# Tuning a minibinder against 7,8-dihydroneopterin aldolase

The surface of 7,8-dihydroneopterin aldolase covered by this binder is a chemical patchwork. A tryptophan projects from a strand, with arginines and loop histidines nearby, while a helix alongside presents glutamates and a phenylalanine. The starting design, a 71-residue minibinder, laid two helices across this mixture of rings and charges.

Target sequence: MSAARAGLKRSPAPRRTEGSGDFVVVRLKGMRFWGHHGVGSAERSHAQPIDVDLEVHCDASRAARSDALTDAVDYHKLFEICGEIVAHRSFHLLEALARAIIDAVWRADCVREVTVRVRKPRLFDGATPEIEMRRQRPR

Starting binder sequence: LREQLLENVAELLRAAVRQRRGIRRVSAILARDPGGPDDPRNREILAGHQRRFANALSFAESNAELADRLA

The predicted pose of the binder on its target:
């Protein structure tokens, strides 16, 4: 009976450890959603336009190796995540809205960095406030 | 404020029309190949259009009601 040494699995080809793997950046720019966000109750009394930009940096090593759609970042799902949060959540601050979007996107294993920009267009004074928030995994 | 609310209504109604077109398109795809390998993804896409259609109509209605109160 071949002992444990004969039963050991062969090691796969050396894996890359970290750092310089294949990365992809997925960008969704200029998404217009509608929601009830703001400090005042009057401000939240009707849906207002919210513009979202999303940039996601993903480790693409598994998708490049497998050629499987399920291993790739699906920007259709990213669009749905942003839209559902804007439409069905309500936050006083754009920072909280941005964080909620980052938290939802962050759950995907391949995601190494997320940048979100959130805007409330067409305020009465002509200015458009925008918050940019970024989260990055430690190396 | 009131003029902005009416512009919002117009934009939201145009968005609703776009979502209805998406509903029609994806429904036709699902009807043409029932049980096909893309059905789970197409059902997700259809559900997204349906949600955005309903939201656009609801948001347009609330903007219009506020605009009427400011008239």
């Amino acid at each position: 009976m071949s002992a444990a040494r004969a039963g050991l699995k062969r090691s796969p080809a050396p894996r890359r450890t970290e750092g310089s793997g294949d990365f992809v950046v997925v960008r969704l720019k200029g998404m217009r959603f509608w929601g009830h966000h703001g400090v005042g109750s009057a401000e939240r009394s009707h849906a207002q336009p919210i513009d979202v930009d999303l940039e996601v940096h993903c480790d693409a090593s598994r998708a490049a190796r497998s050629d499987a759609l399920t291993d790739a970042v699906d920007y259709h799902k990213l669009f749905e995540i942003c839209g559902e949060i804007v439409a069905h959540r309500s936050f006083h601050l754009l920072e909280a809205l941005a964080r909620a979007i980052i938290d939802a996107v962050w759950r995907a294993d391949c995601v190494r960095e997320v940048t979100v920009r959130v805007r409330k267009p067409r305020l009465f004074d002509g200015a458009t406030p925008e918050i940019e928030m970024r989260r990055q995994r430690p190396r | 404020l009131r003029e902005q609310l009416l512009e919002n209504v117009a934009e939201l109604l145009r968005a609703a029309v776009r979502q209805r077109r998406g509903i029609r398109r994806v429904s036709a795809i699902l009807a043409r190949d029932p049980g096909g390998p893309d059905d789970p993804r197409n059902r997700e896409i259809l559900a997204g259009h349906q949600r955005r259609f309903a939201n656009a109509l609801s948001f347009a209605e609330s903007n219009a009601e506020l605009a009427d109160r400011l008239a």

All structures and outcomes here were computed rather than measured, with each effect judged by comparing how a model rated the predicted interfaces.

On the binder's first helix, N8, E11 and L12 gathered around the target's W34. On its second, R41, R51 and R52 met acidic target residues, while F59, N63 and L66 lay along the loop carrying the target's H46 and A47. Each mutant was made from the best design so far, called the reference, and compared with it. Every substitution was in the binder.

## N to L at position 42

This substitution was predicted to weaken binding. Position 42 lies in the second helix, and neither asparagine nor leucine kept up any contact with the target there. Elsewhere, the binder's R51 stopped resting against the target's E84, but the contacts offered no clear explanation for the result.

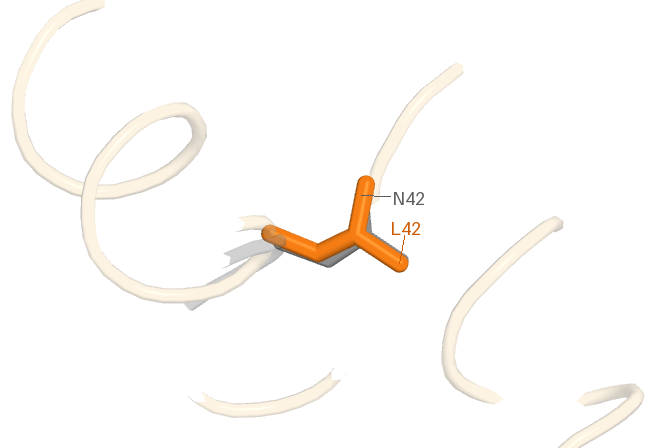
N to L at position 42, with the old side chain in gray and the new one in orange; target residues are blue in the close-ups, though none is near enough to appear here. These views use one predicted model apiece and draw its polar contacts as dashes; the discussion ignores those that don't recur across predictions.

## Q to Y at position 4 and R to E at position 51

The mutant underperformed the reference in silico. In the first helix, Q4 had only grazed the target's R122, whereas tyrosine leaned against it and hydrogen-bonded to the target's Q48. The binder's E7 also gained a salt bridge with R122.

In the second helix, R51 had formed salt bridges with the target's E80 and E84. Glutamate gave these up for a hydrogen bond to the target's H88. Placing an acid beside other acids may have outweighed the gains in the first helix, although the pairing left the individual effects unresolved.

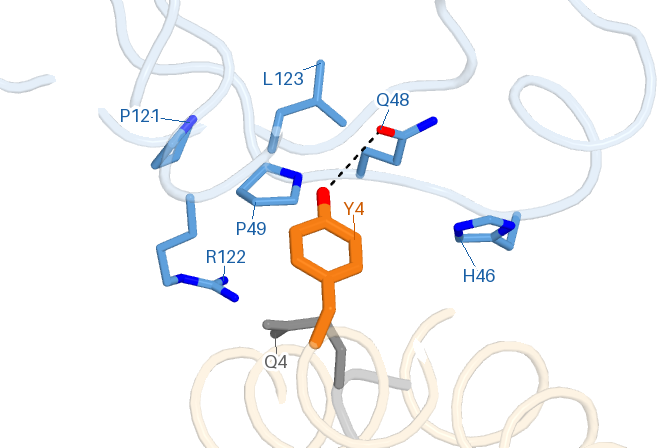
Q to Y at position 4, near target residues including H46, Q48 and R122.

## R to L at position 51

By the model, this mutant was far less likely to bind. It could not be placed reliably on the target, so its contacts were unknown. Leucine is shorter than arginine and uncharged, and the likely cost was the pairing with the target's E80 and E84.

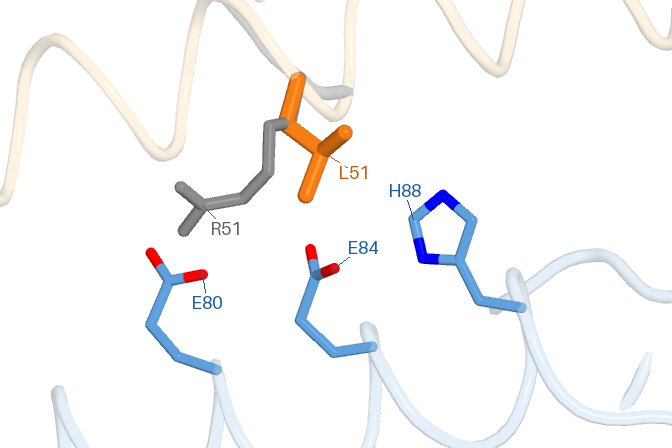
R to L at position 51, overlaid on the reference pose beside the target's E80, E84 and H88.

## L to V at position 1 and L to E at position 12

Together, these substitutions were predicted to diminish binding sharply, and no trustworthy arrangement of the complex emerged. L1, at the binder's tip, had made no lasting target contact, while L12 in the first helix had rested on the target's W34. Suspicion therefore fell on position 12, where a charged group replaced a nonpolar partner for the tryptophan ring.

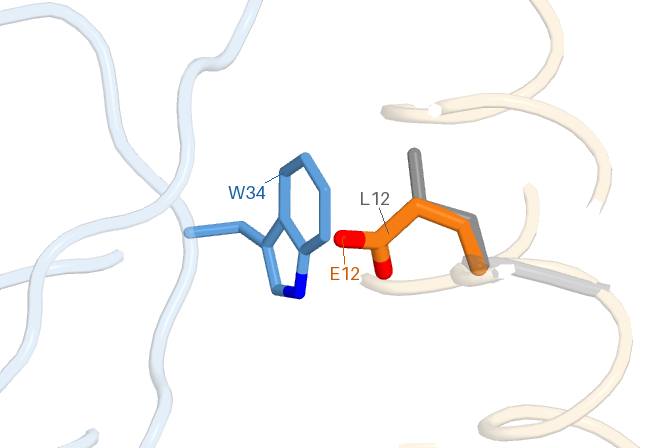
L to E at position 12, superimposed on the reference pose next to the target's W34.

## E to M at position 11 and E to S at position 44

This pair was predicted to be very harmful, and the model could not settle the binder's position with confidence. In the reference, E11 of the first helix lay against the target's W34 and formed salt bridges with its R32 and R122. E44, in the second helix, had no steady partner. Methionine can cover a ring but cannot balance an arginine's charge, making position 11 the more plausible cause, though it was not changed alone.

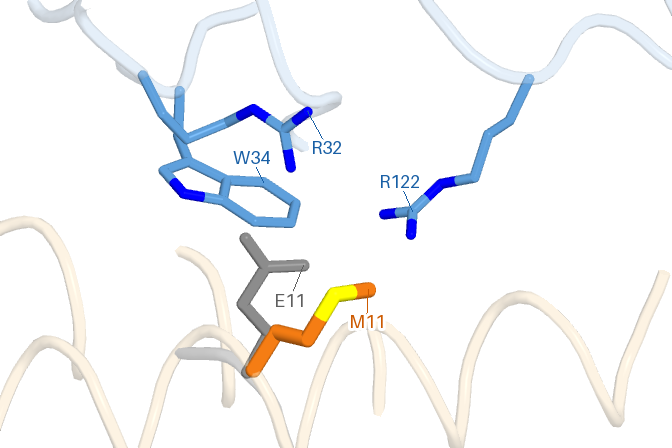
E to M at position 11, laid onto the reference pose with the target's R32, W34 and R122.

## L to D at position 12

Aspartate here was predicted to weaken binding greatly. Leucine had sat against the target's W34, and the mutant yielded no dependable pose to inspect. A short, charged side chain is costly to remove from water and offers little surface to an aromatic ring. This single substitution supported the idea that the earlier glutamate at position 12 had been damaging for a similar reason.

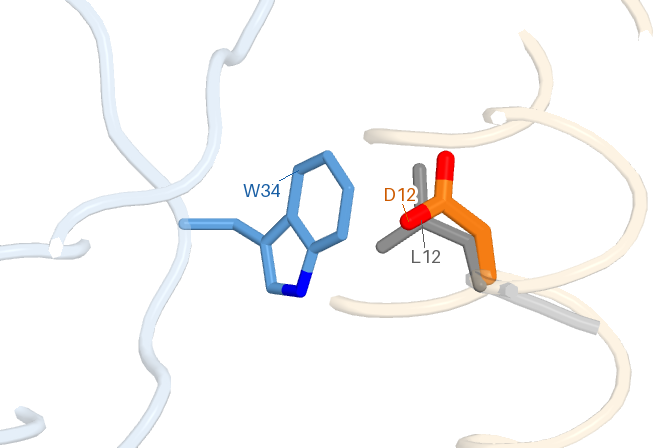
L to D at position 12, placed on the reference pose beside the target's W34.

## L to M at position 1 and R to Y at position 51

In silico, the mutant underperformed by a wide margin. Methionine, like leucine, found no regular partner at the binder's tip. Tyrosine lost the arginine's salt bridges and only brushed the target's E84, A87 and H88. The binder shifted, and its R52 also lost a salt bridge with the target's E80. As with leucine at position 51, an uncharged side chain seemed poorly suited to this acidic stretch.

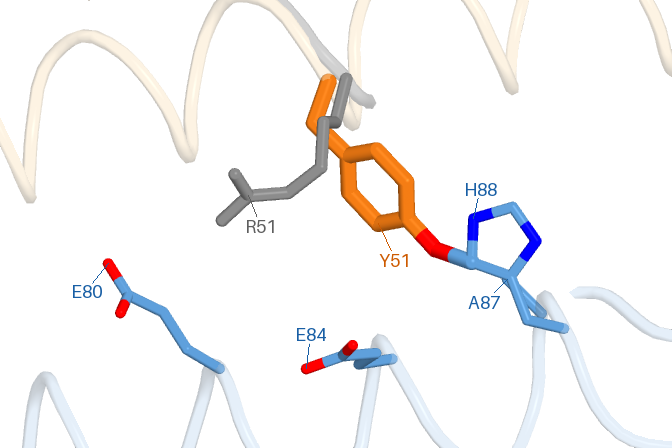
R to Y at position 51, with the target's E80, E84, A87 and H88.

## N to S at position 8

This substitution was predicted to be harmless but brought no clear gain, so it was not kept. Serine touched the target's W34 from the first helix, as asparagine had, suggesting that either small polar residue could fill the spot. Some contacts elsewhere disappeared without evident cost, including the salt bridge from the binder's E11 to the target's R122.

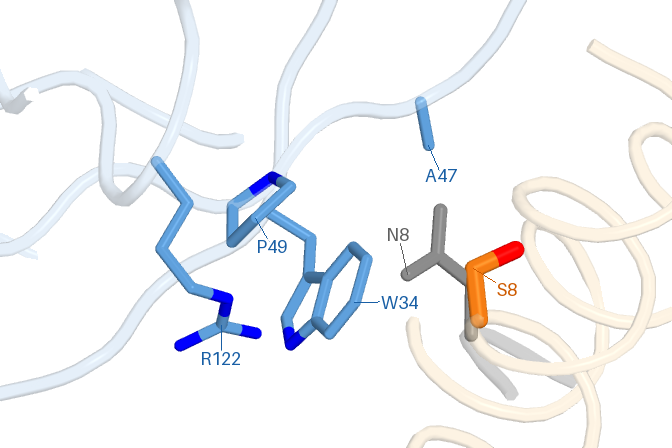
N to S at position 8, among the target's W34, A47, P49 and R122.

## R to K at position 51

Lysine made the design less likely to bind, by the model. It kept the salt bridge with the target's E84 but lost the one with E80. Positive charge alone was apparently insufficient: arginine ends in a broad group that can span neighboring carboxylates, which is harder for lysine's compact amine.

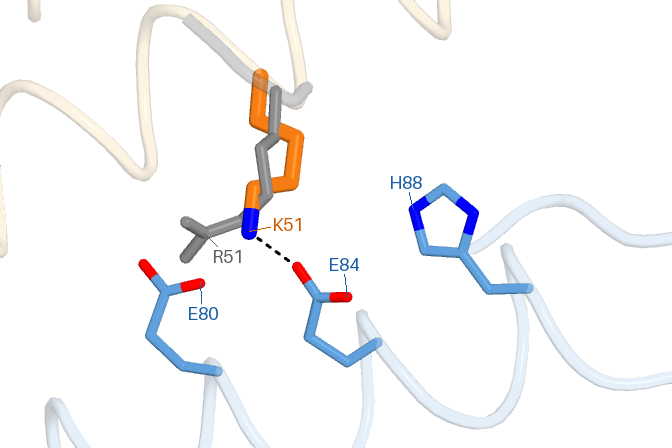
R to K at position 51, alongside the target's E80, E84 and H88.

## E to A at position 44 and G to A at position 48

These second-helix substitutions were predicted to diminish binding severely. Position 44 remained without a stable contact, and position 48 skimmed the target's E80 both before and after. Yet the binder moved, and its R51 no longer nestled against the target's E84. Glycine may allow a close approach that even a methyl group disturbs, but the contacts did not establish this or show which substitution was responsible.

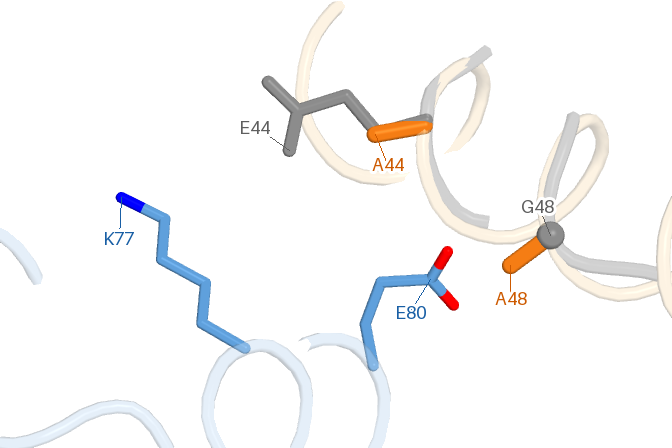
E to A at position 44 and G to A at position 48, near the target's K77 and E80.

## I to F at position 45

Predicted binding was essentially unchanged, and the starting design remained the reference. Phenylalanine lay against the target's H76 just as isoleucine had, although the binder's R51 lost its snug fit with the target's E84. This second-helix site appeared to accept either hydrophobic shape, with no reward for extra bulk.

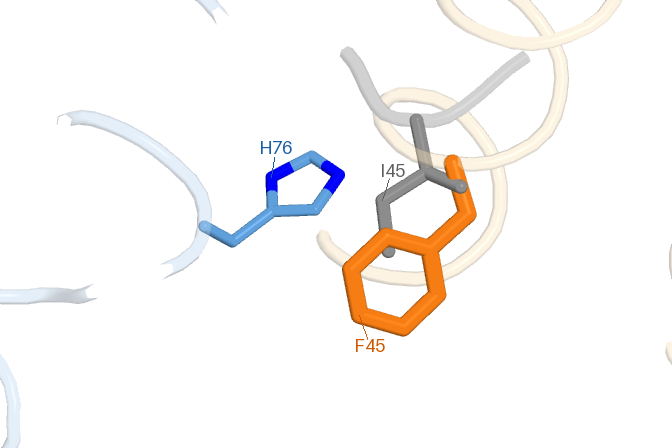
I to F at position 45, beside the target's H76.

## S to E at position 62

This substitution was predicted to strengthen binding, and the mutant became the reference. Serine, late in the second helix, had scarcely reached the target's H46 and A47. Glutamate pressed against the target's H36 and H46 and formed hydrogen bonds with H36 and the backbone of A47. Its extra length probably closed a gap, delivering hydrogen-bond acceptors to loops with donors available.

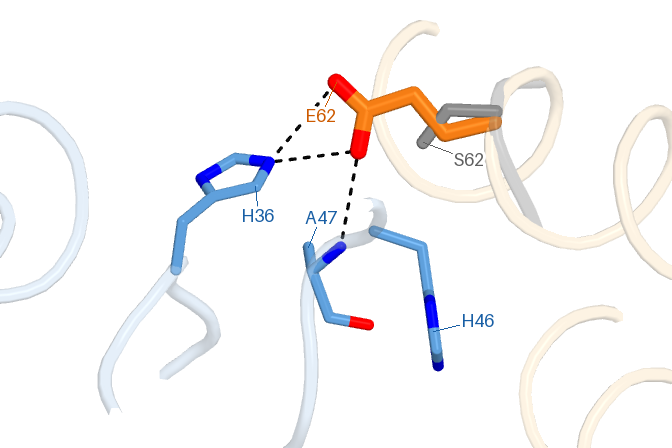
S to E at position 62, with the target's H36, H46 and A47.

## R to I at position 41 and N to A at position 55

Against the reference now carrying E62, this mutant underperformed in silico. R41 had formed a salt bridge with the target's D74 and leaned on its H76, while N55 had lightly touched the target's A87 and H88. Neither replacement in the second helix held a contact. Losing the salt bridge looked like the larger cost, though the substitutions were not tested separately.

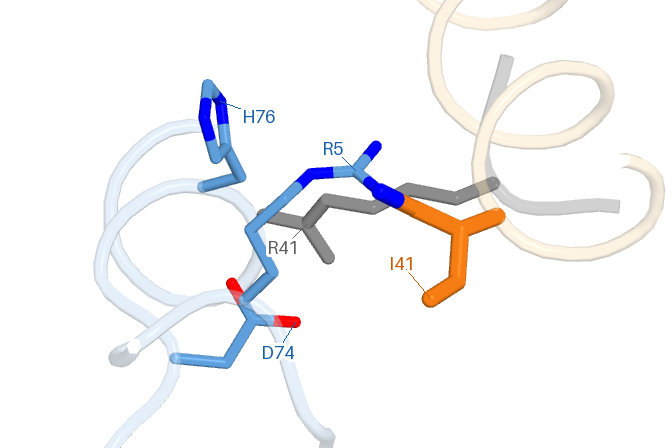
R to I at position 41, near the target's R5, D74 and H76.

## N to L at position 42, with E62 present

On this background, the substitution was predicted to be neutral and was not carried forward. Once again, neither side chain engaged the target. The contacts did not explain why the same change had been unfavorable earlier, which is a reason to be cautious about any single result at a position without target contacts.

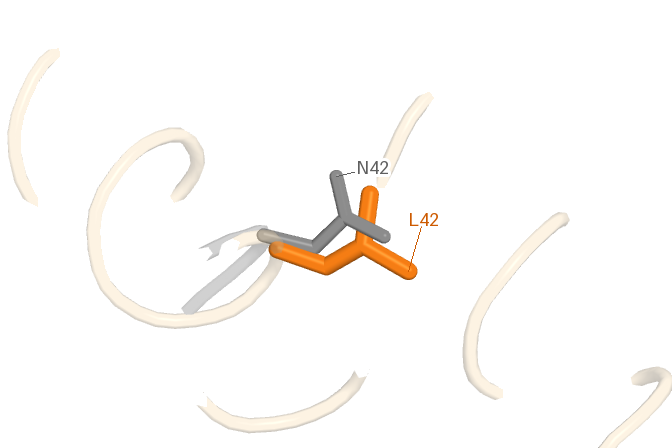
N to L at position 42, with no target residue close enough to be drawn.

## N to D at position 8 and N to D at position 55

The pair was predicted to boost binding, and both aspartates joined E62 in the reference. D8 preserved the contact with the target's W34 and added a salt bridge with its R122. Where N55 had only grazed the target's A87 and H88, D55 settled against H88 and hydrogen-bonded to it. The binder's N63 also moved its packing from the target's H46 to A47.

Aspartate has nearly the shape of asparagine, so each substitution added negative charge near an arginine or histidine without demanding more room. Either or both could have supplied the benefit.

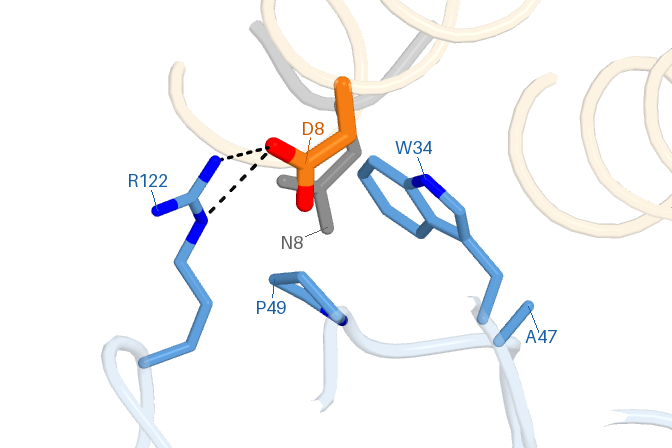
N to D at position 8, among the target's W34, A47, P49 and R122.

## E to Q at position 11 and E to H at position 62

The model rated this mutant much less likely to bind. Q11 stayed against the target's W34, but a hydrogen bond to R32 replaced the salt bridges with the target's R32 and R122. H62 kept contact with the target's H46 and bonded to the backbone of its S45, while letting go of H36. Next door, the binder's N63 lost its hold on the target's A47. The result fitted a preference for glutamate at both positions without revealing which mattered more.

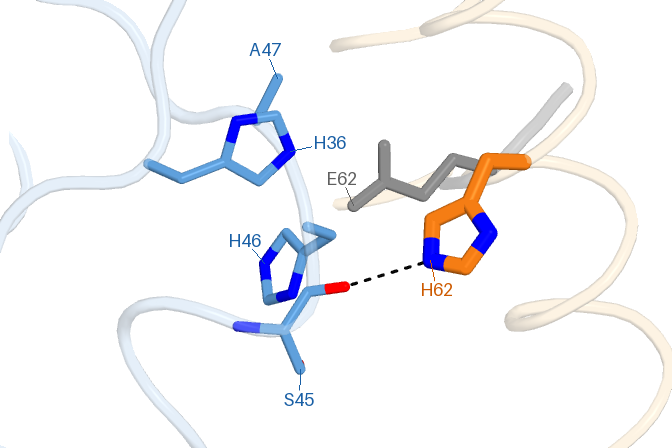
E to H at position 62, with the target's H36, S45, H46 and A47.

## R to H at position 41 and G to Y at position 48

These substitutions were predicted to be highly harmful. R41 had reached the target's L69 and paired with its D74, whereas histidine merely brushed the target's H76. Tyrosine made more contact than glycine had, lying against the target's F79 and E80.

Elsewhere, however, the binder's E11 and R52 lost their salt bridges with the target's R122 and E80, respectively. Its I45 left the target's H76, and its E44 came close to the like-charged E80 of the target. Bulk at position 48 may have disrupted the fit, as suspected for alanine, although neither was tried alone.

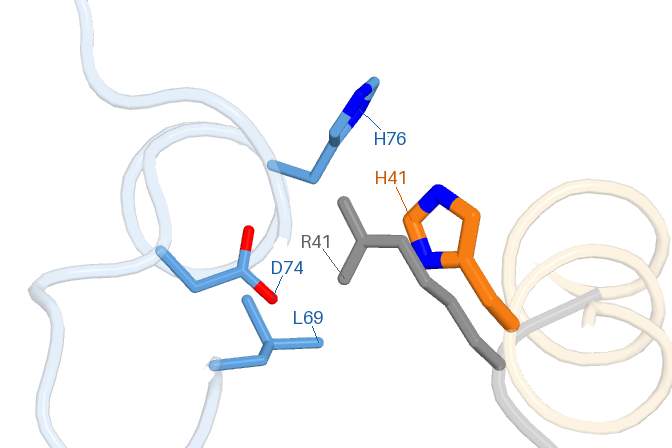
R to H at position 41, near the target's L69, D74 and H76.

## D to S at position 55 and N to W at position 63

This mutant heavily underperformed the reference in silico. Serine lost the hydrogen bond to the target's H88, retaining only a glancing touch there and at A87. Tryptophan kept a hydrogen bond to the backbone of the target's A47 but leaned on H46 instead, and the binder's L5 lost its own contact with that histidine. Crowding by the large ring and the lost bond to H88 were both plausible causes. Renewed packing between the binder's R51 and the target's E84 did not compensate.

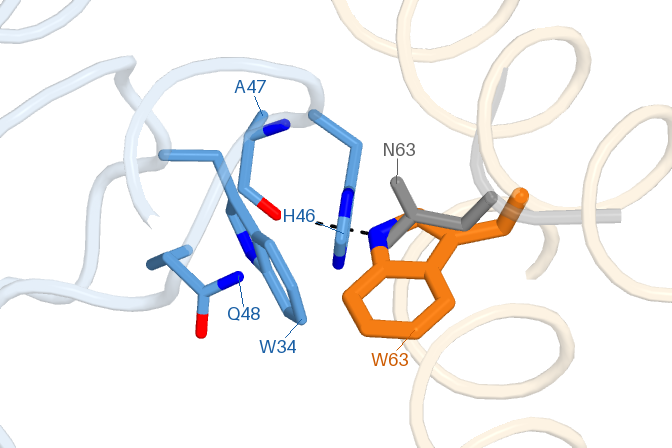
N to W at position 63, beside the target's W34, H46, A47 and Q48.

## D to N at position 8 and F to N at position 59

The combination was predicted to weaken binding. Restoring N8 kept the contact with the target's W34 but reduced the salt bridge with its R122 to a hydrogen bond. In the second helix, F59 had nestled among the target's W34, H36, A47 and A87, and asparagine reached only A47. A small polar group probably filled that space poorly, though the lost charge at position 8 may also have contributed.

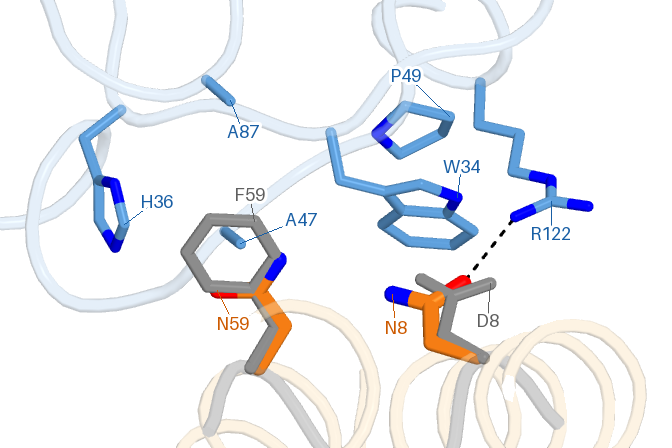
D to N at position 8 and F to N at position 59, with target residues including W34, H36, A47, A87 and R122.

## The final design

The best design carried S to E at position 62, N to D at position 8 and N to D at position 55. By the model, it was far more likely to bind than the starting design, and its interface was predicted with confidence.

Final binder sequence: LREQLLEDVAELLRAAVRQRRGIRRVSAILARDPGGPDDPRNREILAGHQRRFADALSFAEENAELADRLA

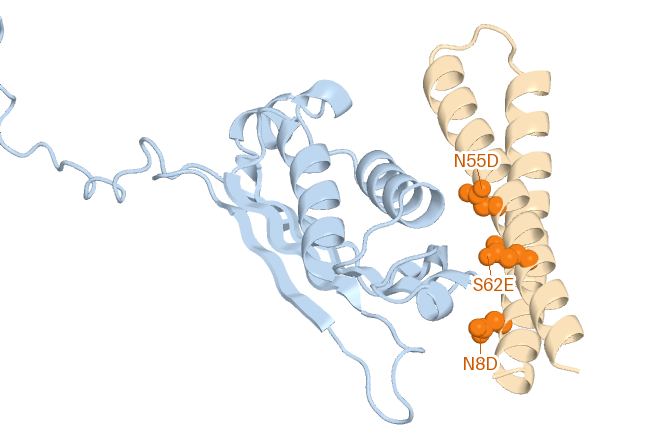
The whole final complex, with the target in pale blue, the binder in pale orange and the side chains that differ from the start as orange spheres.

## What this target wants from a binder

Around the target's W34, the predictions favored nonpolar cover bordered by acids. That meant leucine at binder position 12 and probably a large hydrophobic ring at 59, with D8 and E11 facing the nearby target arginines. Along the target's D74, E80 and E84, they favored arginine. The evidence was strongest at binder position 51, where even lysine fell short, while R41 and R52 supplied further modelled salt bridges.

Near the target's histidines, the favored designs offered carboxylates with enough reach to hydrogen-bond: binder E62 for H36 and, less certainly, binder D55 for H88. The binder's L5, N63 and L66 lined the loop bearing the target's H46 and A47, and binder position 45 accepted either isoleucine or phenylalanine.

The predictions argued most clearly against an acid at binder position 12 and against replacing R51. Paired substitutions also suggested keeping the charges at 11 and 41, leaving glycine at 48 and avoiding a bulky ring at 63, since the new contacts made by large side chains at those last two sites came with losses elsewhere in the interface.